Tuning a minibinder against pyrroline-5-carboxylate reductase

Our target is pyrroline-5-carboxylate reductase from Harpellales: MSTANISFIGGGNIAEAILSGLVKHGHDPNQIAVADPYEPQLQKLSQKYKIRLATLDNLACLNAFGSDSPCDVVIIATKPQIVSTAIKQVAELIHKYKPLIISIAAGIKIESIYGWVTKDANLESNHPIPIARLMPNTLALIGEGAGGLIANQYVSQDQKEIANYVAGQITKQFFWFGSDSDIDSVTAISGSGPAYFFYVIEAMQEAAMEMGFEKDTARKLVAQTCLGAGKMVLDSPEEVSTLRQRVTSPNGTTYAAITCMESHHVKESIKKGCYAARDRSVEISEEFGNLP

Our starting design is an 82-residue minibinder: GFKYSAKELAEKVKSMDSPEEIIALTKEGLKYAKENGKKLPGDEGNKEANFTLLFSALYTKYYESQNDEVEDVAIAAVQYIA

The predicted pose of the binder on its target:
């Protein structure tokens, strides 16, 4: 794993977070190459991490290690709309080097990537192209990410360990799932979930300010309460409902608040929001699957 | 009609400061390319390399301006690389 040659197609913030984690944990920078359209980012990555190659050219990125040391892993970290073009550009090198492809592009199914790699090659329908999909969230940028992994049938056990190694650089909680439809569910929960919690934090901050708190005080009280609640859920073997009930004394202040929220169907509304996000993720995946 | 190659358009975009003018000029070029077999004038033999330069120039202007429509035209241009 620490000896793999890794090429990033896309050098944005999530790609940099993965790359930074790899170098920090001992991966040889001479075994990392990055392609990105933004030259100042390429200069930054080269100077800061001393990687083997930072380039505008996707083909050069995969060829960075020479034919005697092929690309072992290709991480697709571009905008979803660009993935089709990028894969088609490098398809011959993918067939040559047979790397593990790890995509973090939102909404792009494994079968779409497979189709773009094999579409112009007149290949048999069972041609082995190992593709994994990692769906992180924006909290990965601060090392507090959560996410899901899936793989097609061509990903070996050793390649799954490589995927674990990559995912672990940016996520604290990640899990293997069976299919692209499972990733739509992961999107609904951990993908969109940060916004749900920001929305709740915003509401509580507003309430606190109306009660007379200074803005910075309100922000810190609410944010710390949210962080502590999440940490308690992760650290406790108890059901979440049990944790809630333990802080809800009969006819107390928490009881009044929860009763009010129940009367306004807050729990049901949050659940409906999660399903709306999942349904939208399905729609987006079909839209991107039709990209030429 | 539109007279820039992809390379010339990239150089023109680099020299421009107005996101609105960059968007307008790029859309003219993309319309021409769509109507002319995914090619700009004079894009003989180096189309992919020249569109890579155009994509890089546009993305740089996107980061400078934070104008989402500049990013939209950059993404549209990338479809001519492959």
């Amino acid at each position: 794993m620490s000896t793999a040659n890794i090429s990033f197609i896309g050098g944005g913030n999530i790609a940099e977070a993965i790359l930074s984690g790899l170098v920090k944990h001992g991966h040889d920078p001479n075994q990392i190459a990055v392609a990105d359209p933004y030259e100042p980012q390429l200069q930054k990555l080269s100077q800061k991490y001393k990687i083997r190659l930072a380039t505008l050219d996707n083909l050069a990125c995969l060829n960075a290690f020479g034919s005697d040391s092929p690309c072992d892993v290709v991480i697709i970290a571009t905008k979803p709309q660009i993935v089709s073009t990028a894969i088609k550009q490098v398809a011959e090198l993918i067939h040559k080097y047979k790397p593990l492809i790890i995509s973090i592009a939102a909404g792009i199914k494994i079968e779409s990537i497979y189709g773009w790699v094999t579409k112009d090659a007149n290949l048999e329908s069972n041609h082995p192209i190992p593709i994994a999909r990692l769906m992180p969230n924006t909290l990965a940028l601060i090392g507090e990410g959560a996410g899901g992994l899936i793989a097609n049938q061509y990903v070996s056990q050793d390649q799954k360990e490589i995927a674990n190694y990559v995912a672990g650089q940016i996520t604290k909680q990640f899990f293997w799932f069976g299919s692209d439809s499972d990733i739509d569910s992961v999107t609904a929960i951990s993908g969109s979930g940060p916004a749900y919690f920001f929305y709740v934090i915003e509401a509580m901050q507003e309430a606190a300010m109306e009660m007379g708190f200074e803005k910075d005080t309100a922000r810190k009280l609410v944010a710390q309460t949210c962080l502590g609640a999440g940490k308690m859920v992760l650290d406790s073997p108890e059901e979440v409902s049990t944790l809630r009930q333990r802080v809800t004394s009969p006819n107390g202040t928490t009881y009044a608040a929860i009763t009010c929220m129940e009367s306004h169907h807050v729990k049901e509304s949050i659940k409906k929001g999660c399903y709306a996000a999942r349904d939208r993720s399905v729609e987006i995946s079909e839209e991107f699957g039709n990209l030429p | 009609g539109f007279k820039y190659s992809a390379k010339e358009l990239a150089e023109k975009v680099k020299s421009m400061d107005s996101p609105e003018e960059i968007i307008a000029l790029t859309k003219e070029g993309l319309k021409y390319a769509k109507e002319n077999g995914k090619k700009l004038p004079g894009d003989e033999g180096n189309k992919e390399a020249n569109f890579t330069l155009l994509f890089s120039a546009l993305y740089t202007k996107y980061y400078e301006s934070q104008n989402d429509e500049v990013e939209d035209v950059a993404i549209a241009a990338v479809q001519y690389i492959a």

The site has two neighbouring parts. One is built around the target's loop residues P37, Y38 and L56, which face helix 3 of the binder. The other runs from the target's K79 into a helix bearing Q81, I82, T85, A86, K88 and Q89, and mainly faces binder helix 4 and the binder's last residue. Every structure and every change in binding we discuss comes from computation, and none from experiment. In each round, a script mutates the running best and we compare the variant with it.

Round one makes T52V and T60L, both in helix 3, and predicted binding is much weaker. Beforehand, binder T52 grazes target L56 and binder T60 rests against target Y38. Afterwards, no reliable bound arrangement emerges. Both mutations trade a hydroxyl-bearing side chain for a purely hydrocarbon one, and leucine also adds bulk, but we cannot tell which does the damage.

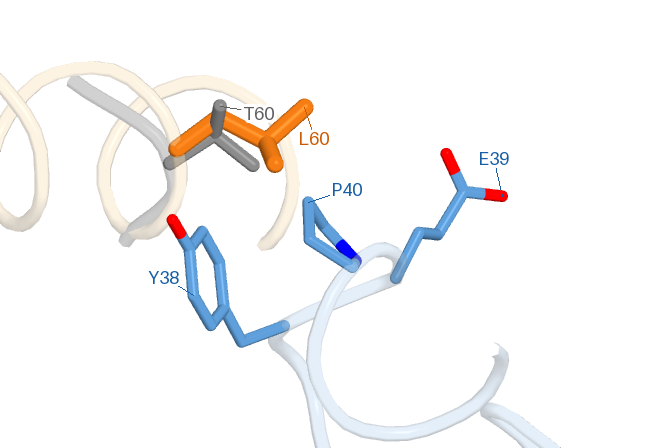
T60L, overlaid on the earlier design's pose near target Y38, E39 and P40, with the old side chain in gray, the new one in orange and target residues in blue. In every panel, a dashed line is a polar contact in that particular model; the description keeps to bonds found in a majority of the models.

Round two tries Y63V in helix 3, and predicted binding is essentially unchanged. The valine still touches target Y38, as the tyrosine does, and binder Y59 now leans on Y38 too. A large ring seems dispensable at 63, perhaps because its neighbour takes up the slack. We stay with the starting design.

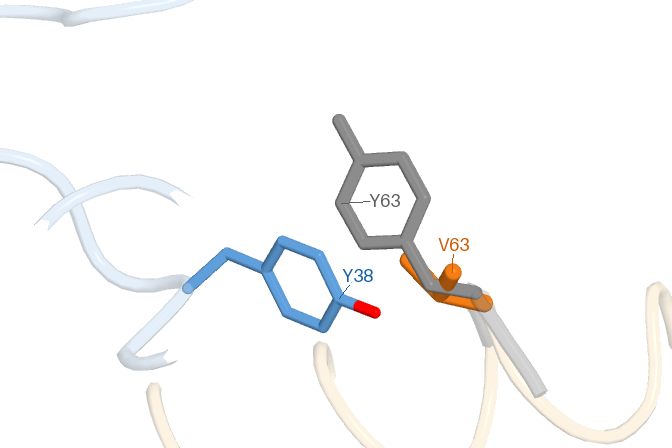
Y63V beside target Y38.

In round three, T60S is predicted to impair binding. Serine keeps the hydroxyl and still meets target Y38, but it lacks threonine's methyl group. That small nonpolar patch probably makes for a snugger fit against the aromatic ring, so the same contact partner need not mean an equally good contact.

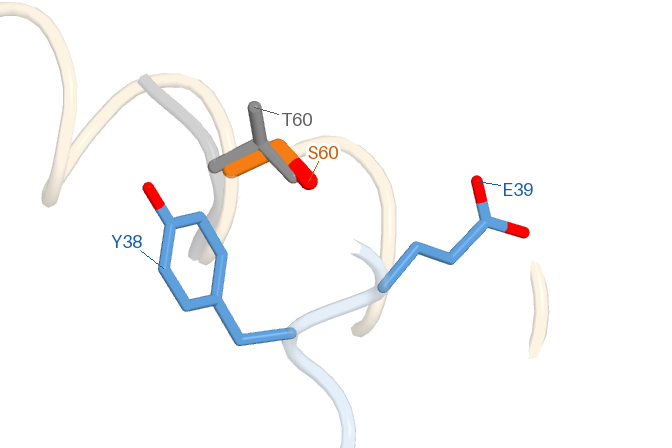
T60S with target Y38 and E39.

Round four combines E48K, V78Y and I81F, and the modelled interaction stays about as strong. In helix 3, binder residue 48 gives up a glancing touch on target Q89. In helix 4, the tyrosine at 78 keeps valine's contacts with target I82 and T85 and adds hydrogen bonds to N58 and Q89, while the phenylalanine at 81 loses isoleucine's hold on T85 and Q89. Elsewhere, binder I75 reaches target I82, binder F55 leaves it, and binder Q79 hydrogen-bonds to the backbone of target Q81. Gains and losses may cancel, and we keep none of these mutations.

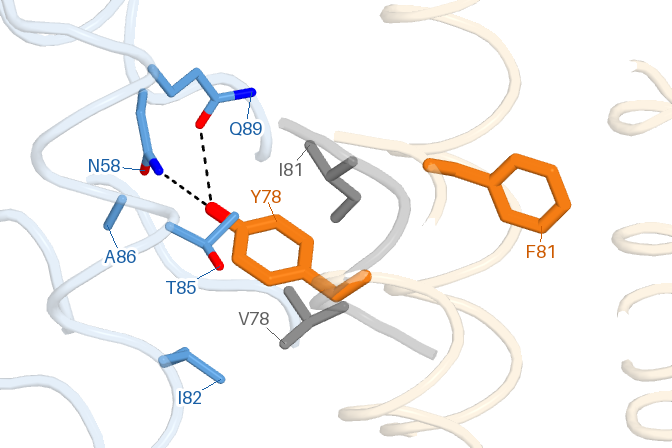
V78Y and I81F among target N58, I82, T85, A86 and Q89.

With E48R, Y59L and I75V in round five, the design is predicted to bind far more weakly. The model cannot place it with confidence. Binder E48 reverses charge near target Q89, while Y59, which covers target P37, and I75, which meets target Q81, both shrink. Thinning the packing on both helices could be costly, though this round cannot separate the causes.

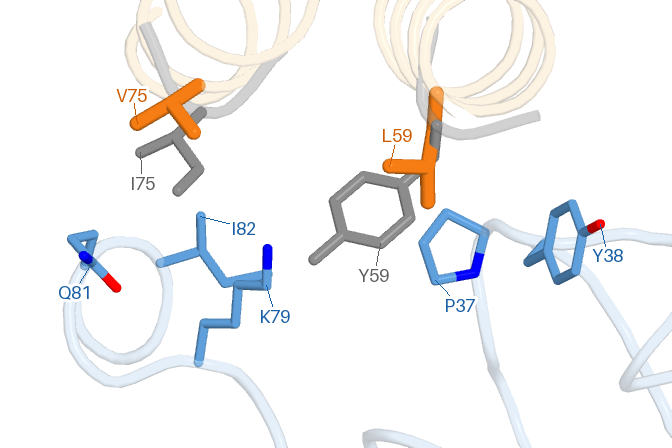
Y59L and I75V with target P37, Y38, K79, Q81 and I82.

Round six makes I81W alone, which is expected to reduce affinity. The isoleucine lies against target T85 and Q89, whereas the tryptophan finds no lasting partner. Binder V78 also slips off target I82, and a new hydrogen bond from binder Q79 to the backbone of target Q81 does not make up for it. Phenylalanine loses contact here too, which suggests that a compact aliphatic side chain fits position 81 better than a ring.

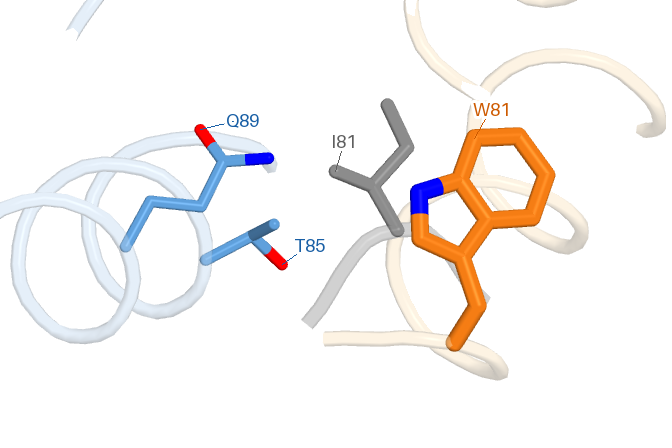
I81W near target T85 and Q89.

Round seven pairs E48Q with A82V, and the modelled interaction gets stronger. At the binder's tail, alanine reaches only target Q89, but valine spans T85, K88 and Q89. These polar residues have carbon-rich portions that a nonpolar side chain can lie against. The glutamine at 48 sheds a negative charge and brushes target D57 and L59 as well as Q89, so it may ease repulsion from D57. Either mutation could be responsible, and both enter the running best.

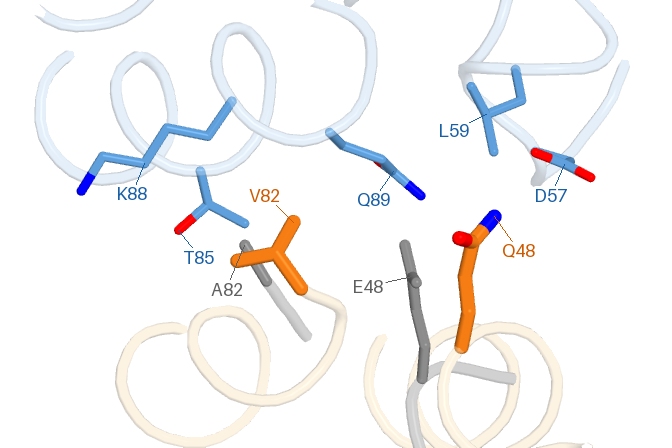
A82V and E48Q with target D57, L59, T85, K88 and Q89.

In round eight, V78F is predicted to improve binding. In the running best, this valine only skims target T85. The phenylalanine lies across I82, T85 and A86, and binder I75 gains a contact with I82, although binder S56 loses its packing against target P37. The ring appears to fill a largely nonpolar patch that valine is too short to cover. We carry it forward.

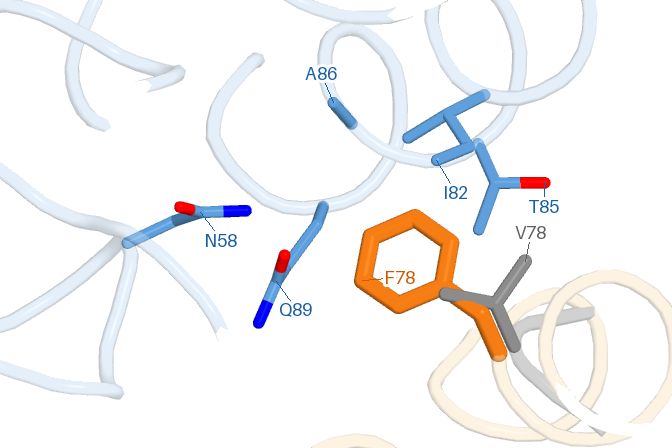
V78F facing target N58, I82, T85, A86 and Q89.

Round nine brings S56P, Y59K and F78L, and predicted binding drops sharply. No dependable complex is found. Proline removes the hydroxyl of binder S56, a residue that hydrogen-bonds to the backbone of target P37, and may distort helix 3. Lysine puts a charge where a ring covers P37, and leucine removes the ring from target I82, T85 and A86. Any of these could contribute.

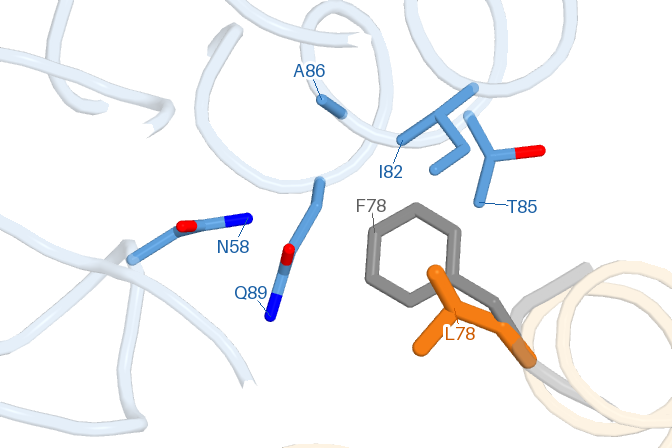
F78L, overlaid on the earlier design's pose, with target N58, I82, T85, A86 and Q89.

For round ten, the mutation is T52F, and the design is predicted to bind much more weakly. By now the binder's threonine sits firmly against target L56, and with phenylalanine the binder has no convincing placement. The likely reading is that there is too little room for a ring, even beside a hydrophobic partner.

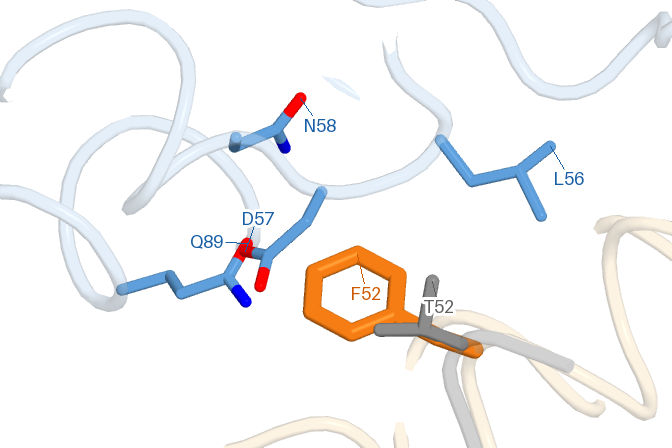
T52F near target L56, D57, N58 and Q89.

Round eleven tests I75P, which is expected to reduce affinity greatly. The isoleucine packs against target Q81 and I82, and the proline variant settles into no trustworthy arrangement. Proline has less reach and cannot donate a backbone hydrogen bond, so it probably disturbs helix 4 along with the contact.

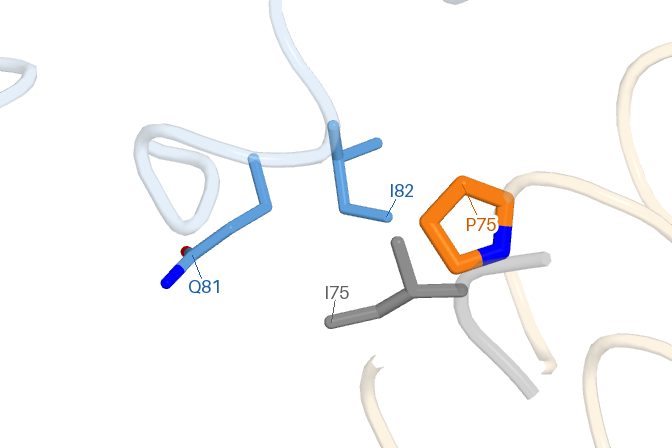
I75P beside target Q81 and I82.

With T60D in round twelve, the modelled interaction becomes far weaker. Threonine's contact with target Y38 gives way to an uncertain complex. Aspartate lacks the methyl group, as serine does, and also brings a negative charge close to target E39. That could explain why it fares worse than serine.

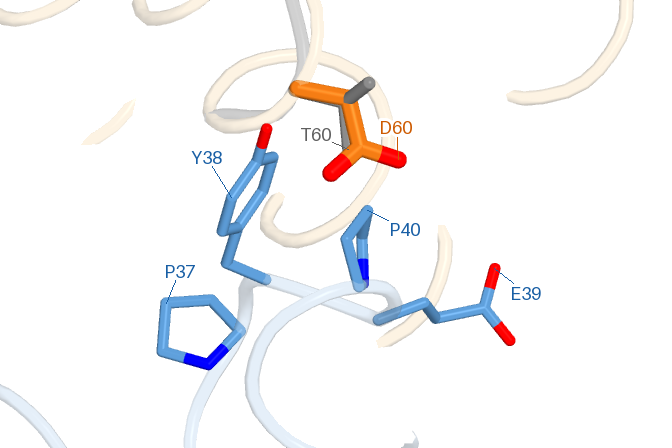
T60D, overlaid on the earlier design's pose, near target P37, Y38, E39 and P40.

Round thirteen makes F55Y, Q79H and V82L, and the design is predicted to bind more tightly. In helix 3, the tyrosine at 55 stays on target P37 but lets go of I82. In helix 4, binder Q79 only brushes target Q81 and T85, whereas histidine hydrogen-bonds to the Q81 backbone and to T85. The leucine at 82 keeps valine's partners, target T85, K88 and Q89. The hydrogen bonds are an attractive explanation, but no variant isolates them. All three mutations join the running best.

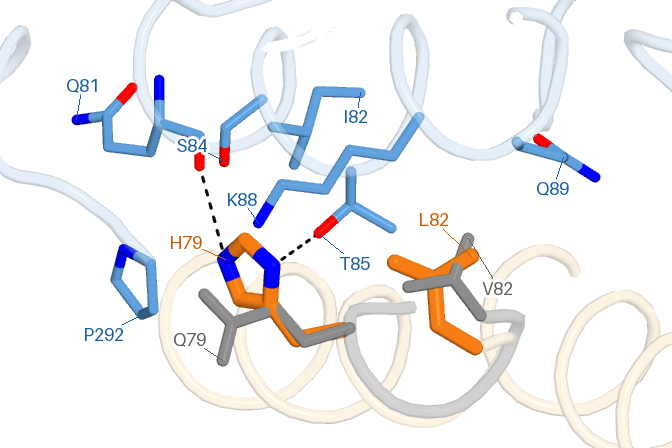
V82L and Q79H with target Q81, I82, S84, T85, K88 and Q89.

In round fourteen, E71Q, F78K and L82Q together are predicted to impair binding severely. The binder no longer docks convincingly. Neutralizing binder E71 in helix 4 removes the charge behind its salt bridge with target K79. The other mutations put polar groups where binder F78 and L82 lie along the target helix. Each is a plausible loss, and we cannot apportion them.

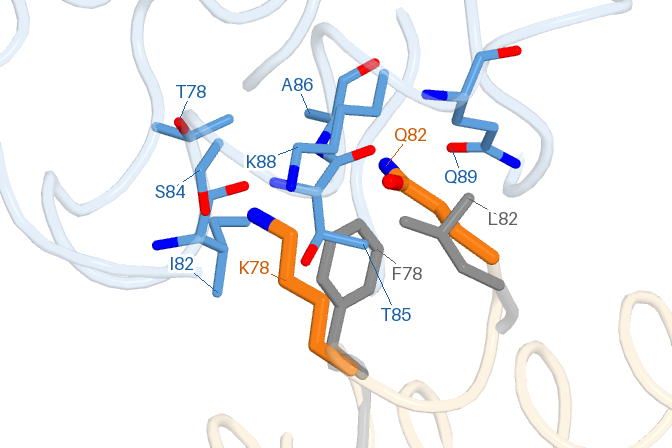
F78K and L82Q, overlaid on the earlier design's pose, with target I82, T85, A86, K88 and Q89.

Round fifteen takes Y59L by itself, and predicted binding is weaker. Leucine still touches target P37, and binder Y55 picks up target I82, so the contacts alone do not explain the decline. Proline rings often stack well against aromatic faces, and leucine may be a poorer substitute for that reason.

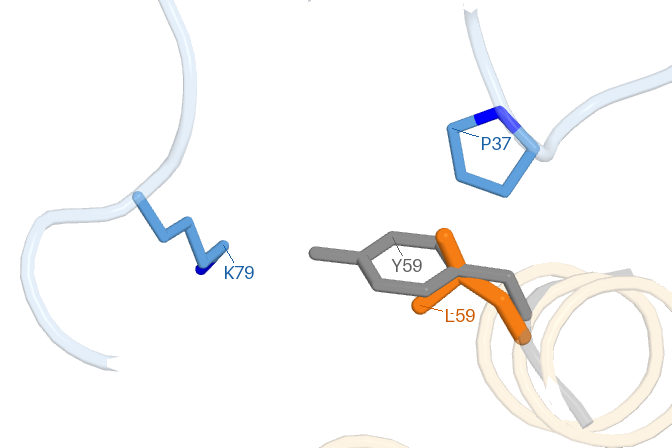
Y59L near target P37 and K79.

Round sixteen combines S56R, T60H and F78L, and the modelled interaction gets much weaker. There is no credible bound structure to inspect. Binder S56 and T60 are small residues close against target P37, L56 and Y38, so arginine and histidine may crowd that surface. Leucine again takes the ring from 78, but here too its own effect is hidden among the others.

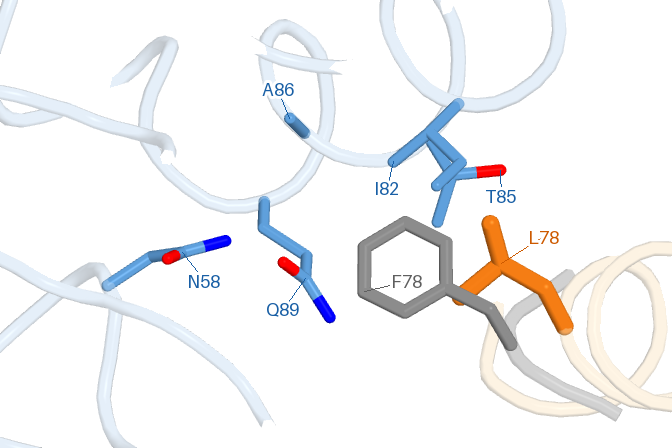
F78L among target N58, I82, T85, A86 and Q89.

In round seventeen, F78I is expected to reduce affinity substantially. Where phenylalanine covers target I82, T85 and A86, isoleucine merely grazes I82 and T85, and binder H79 loses its hydrogen bond to the backbone of target Q81. Being hydrophobic is apparently not enough. Like the original valine, isoleucine seems to lack the ring's reach, and the ring may also help position its neighbour.

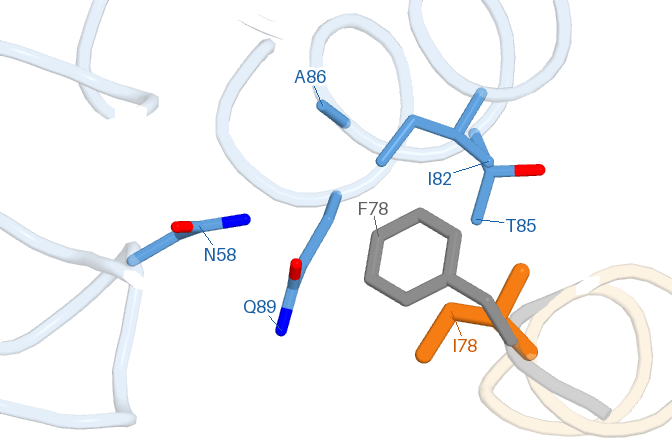
F78I facing target N58, I82, T85, A86 and Q89.

The overall best is the design from round thirteen, which differs from the start by E48Q, F55Y, V78F, Q79H and A82L. It is predicted to bind far more tightly than the starting design, and its interface is modelled with confidence.

Its sequence is: GFKYSAKELAEKVKSMDSPEEIIALTKEGLKYAKENGKKLPGDEGNKQANFTLLYSALYTKYYESQNDEVEDVAIAAFHYIL

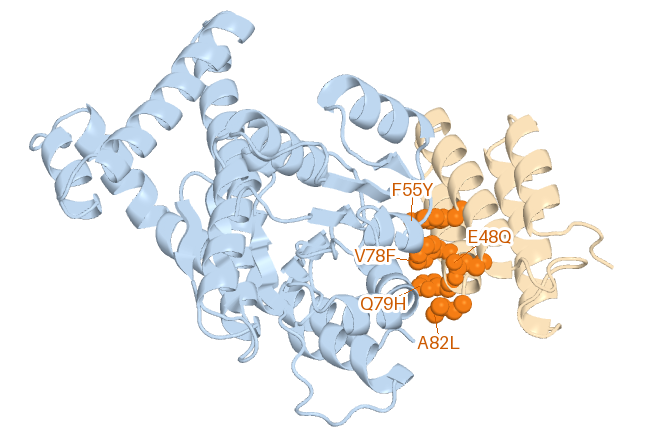
The final complex, with the target in pale blue, the binder in pale orange and the side chains that differ from the start as orange spheres.

So what does this target want? Along its helix, the predictions favor an aromatic ring at binder position 78, with phenylalanine covering target I82, T85 and A86. They favor aliphatic side chains around it: isoleucine at 75 and 81, and valine or leucine at 82. The best design also has histidine at 79 for hydrogen bonds, glutamate at 71 opposite target K79, and glutamine at 48, though none of these is tested alone.

Against the target's loops, the predictions favor small residues at close quarters: threonine at binder 52 against target L56, threonine at 60 against Y38 and, less certainly, serine at 56 for the P37 backbone. Aromatic residues at 55 and 59 cover P37, while 63 tolerates valine. They argue against bulky rings at 52 and 81, serine or aspartate at 60, leucine at 59, isoleucine at 78, and proline within the binding helices.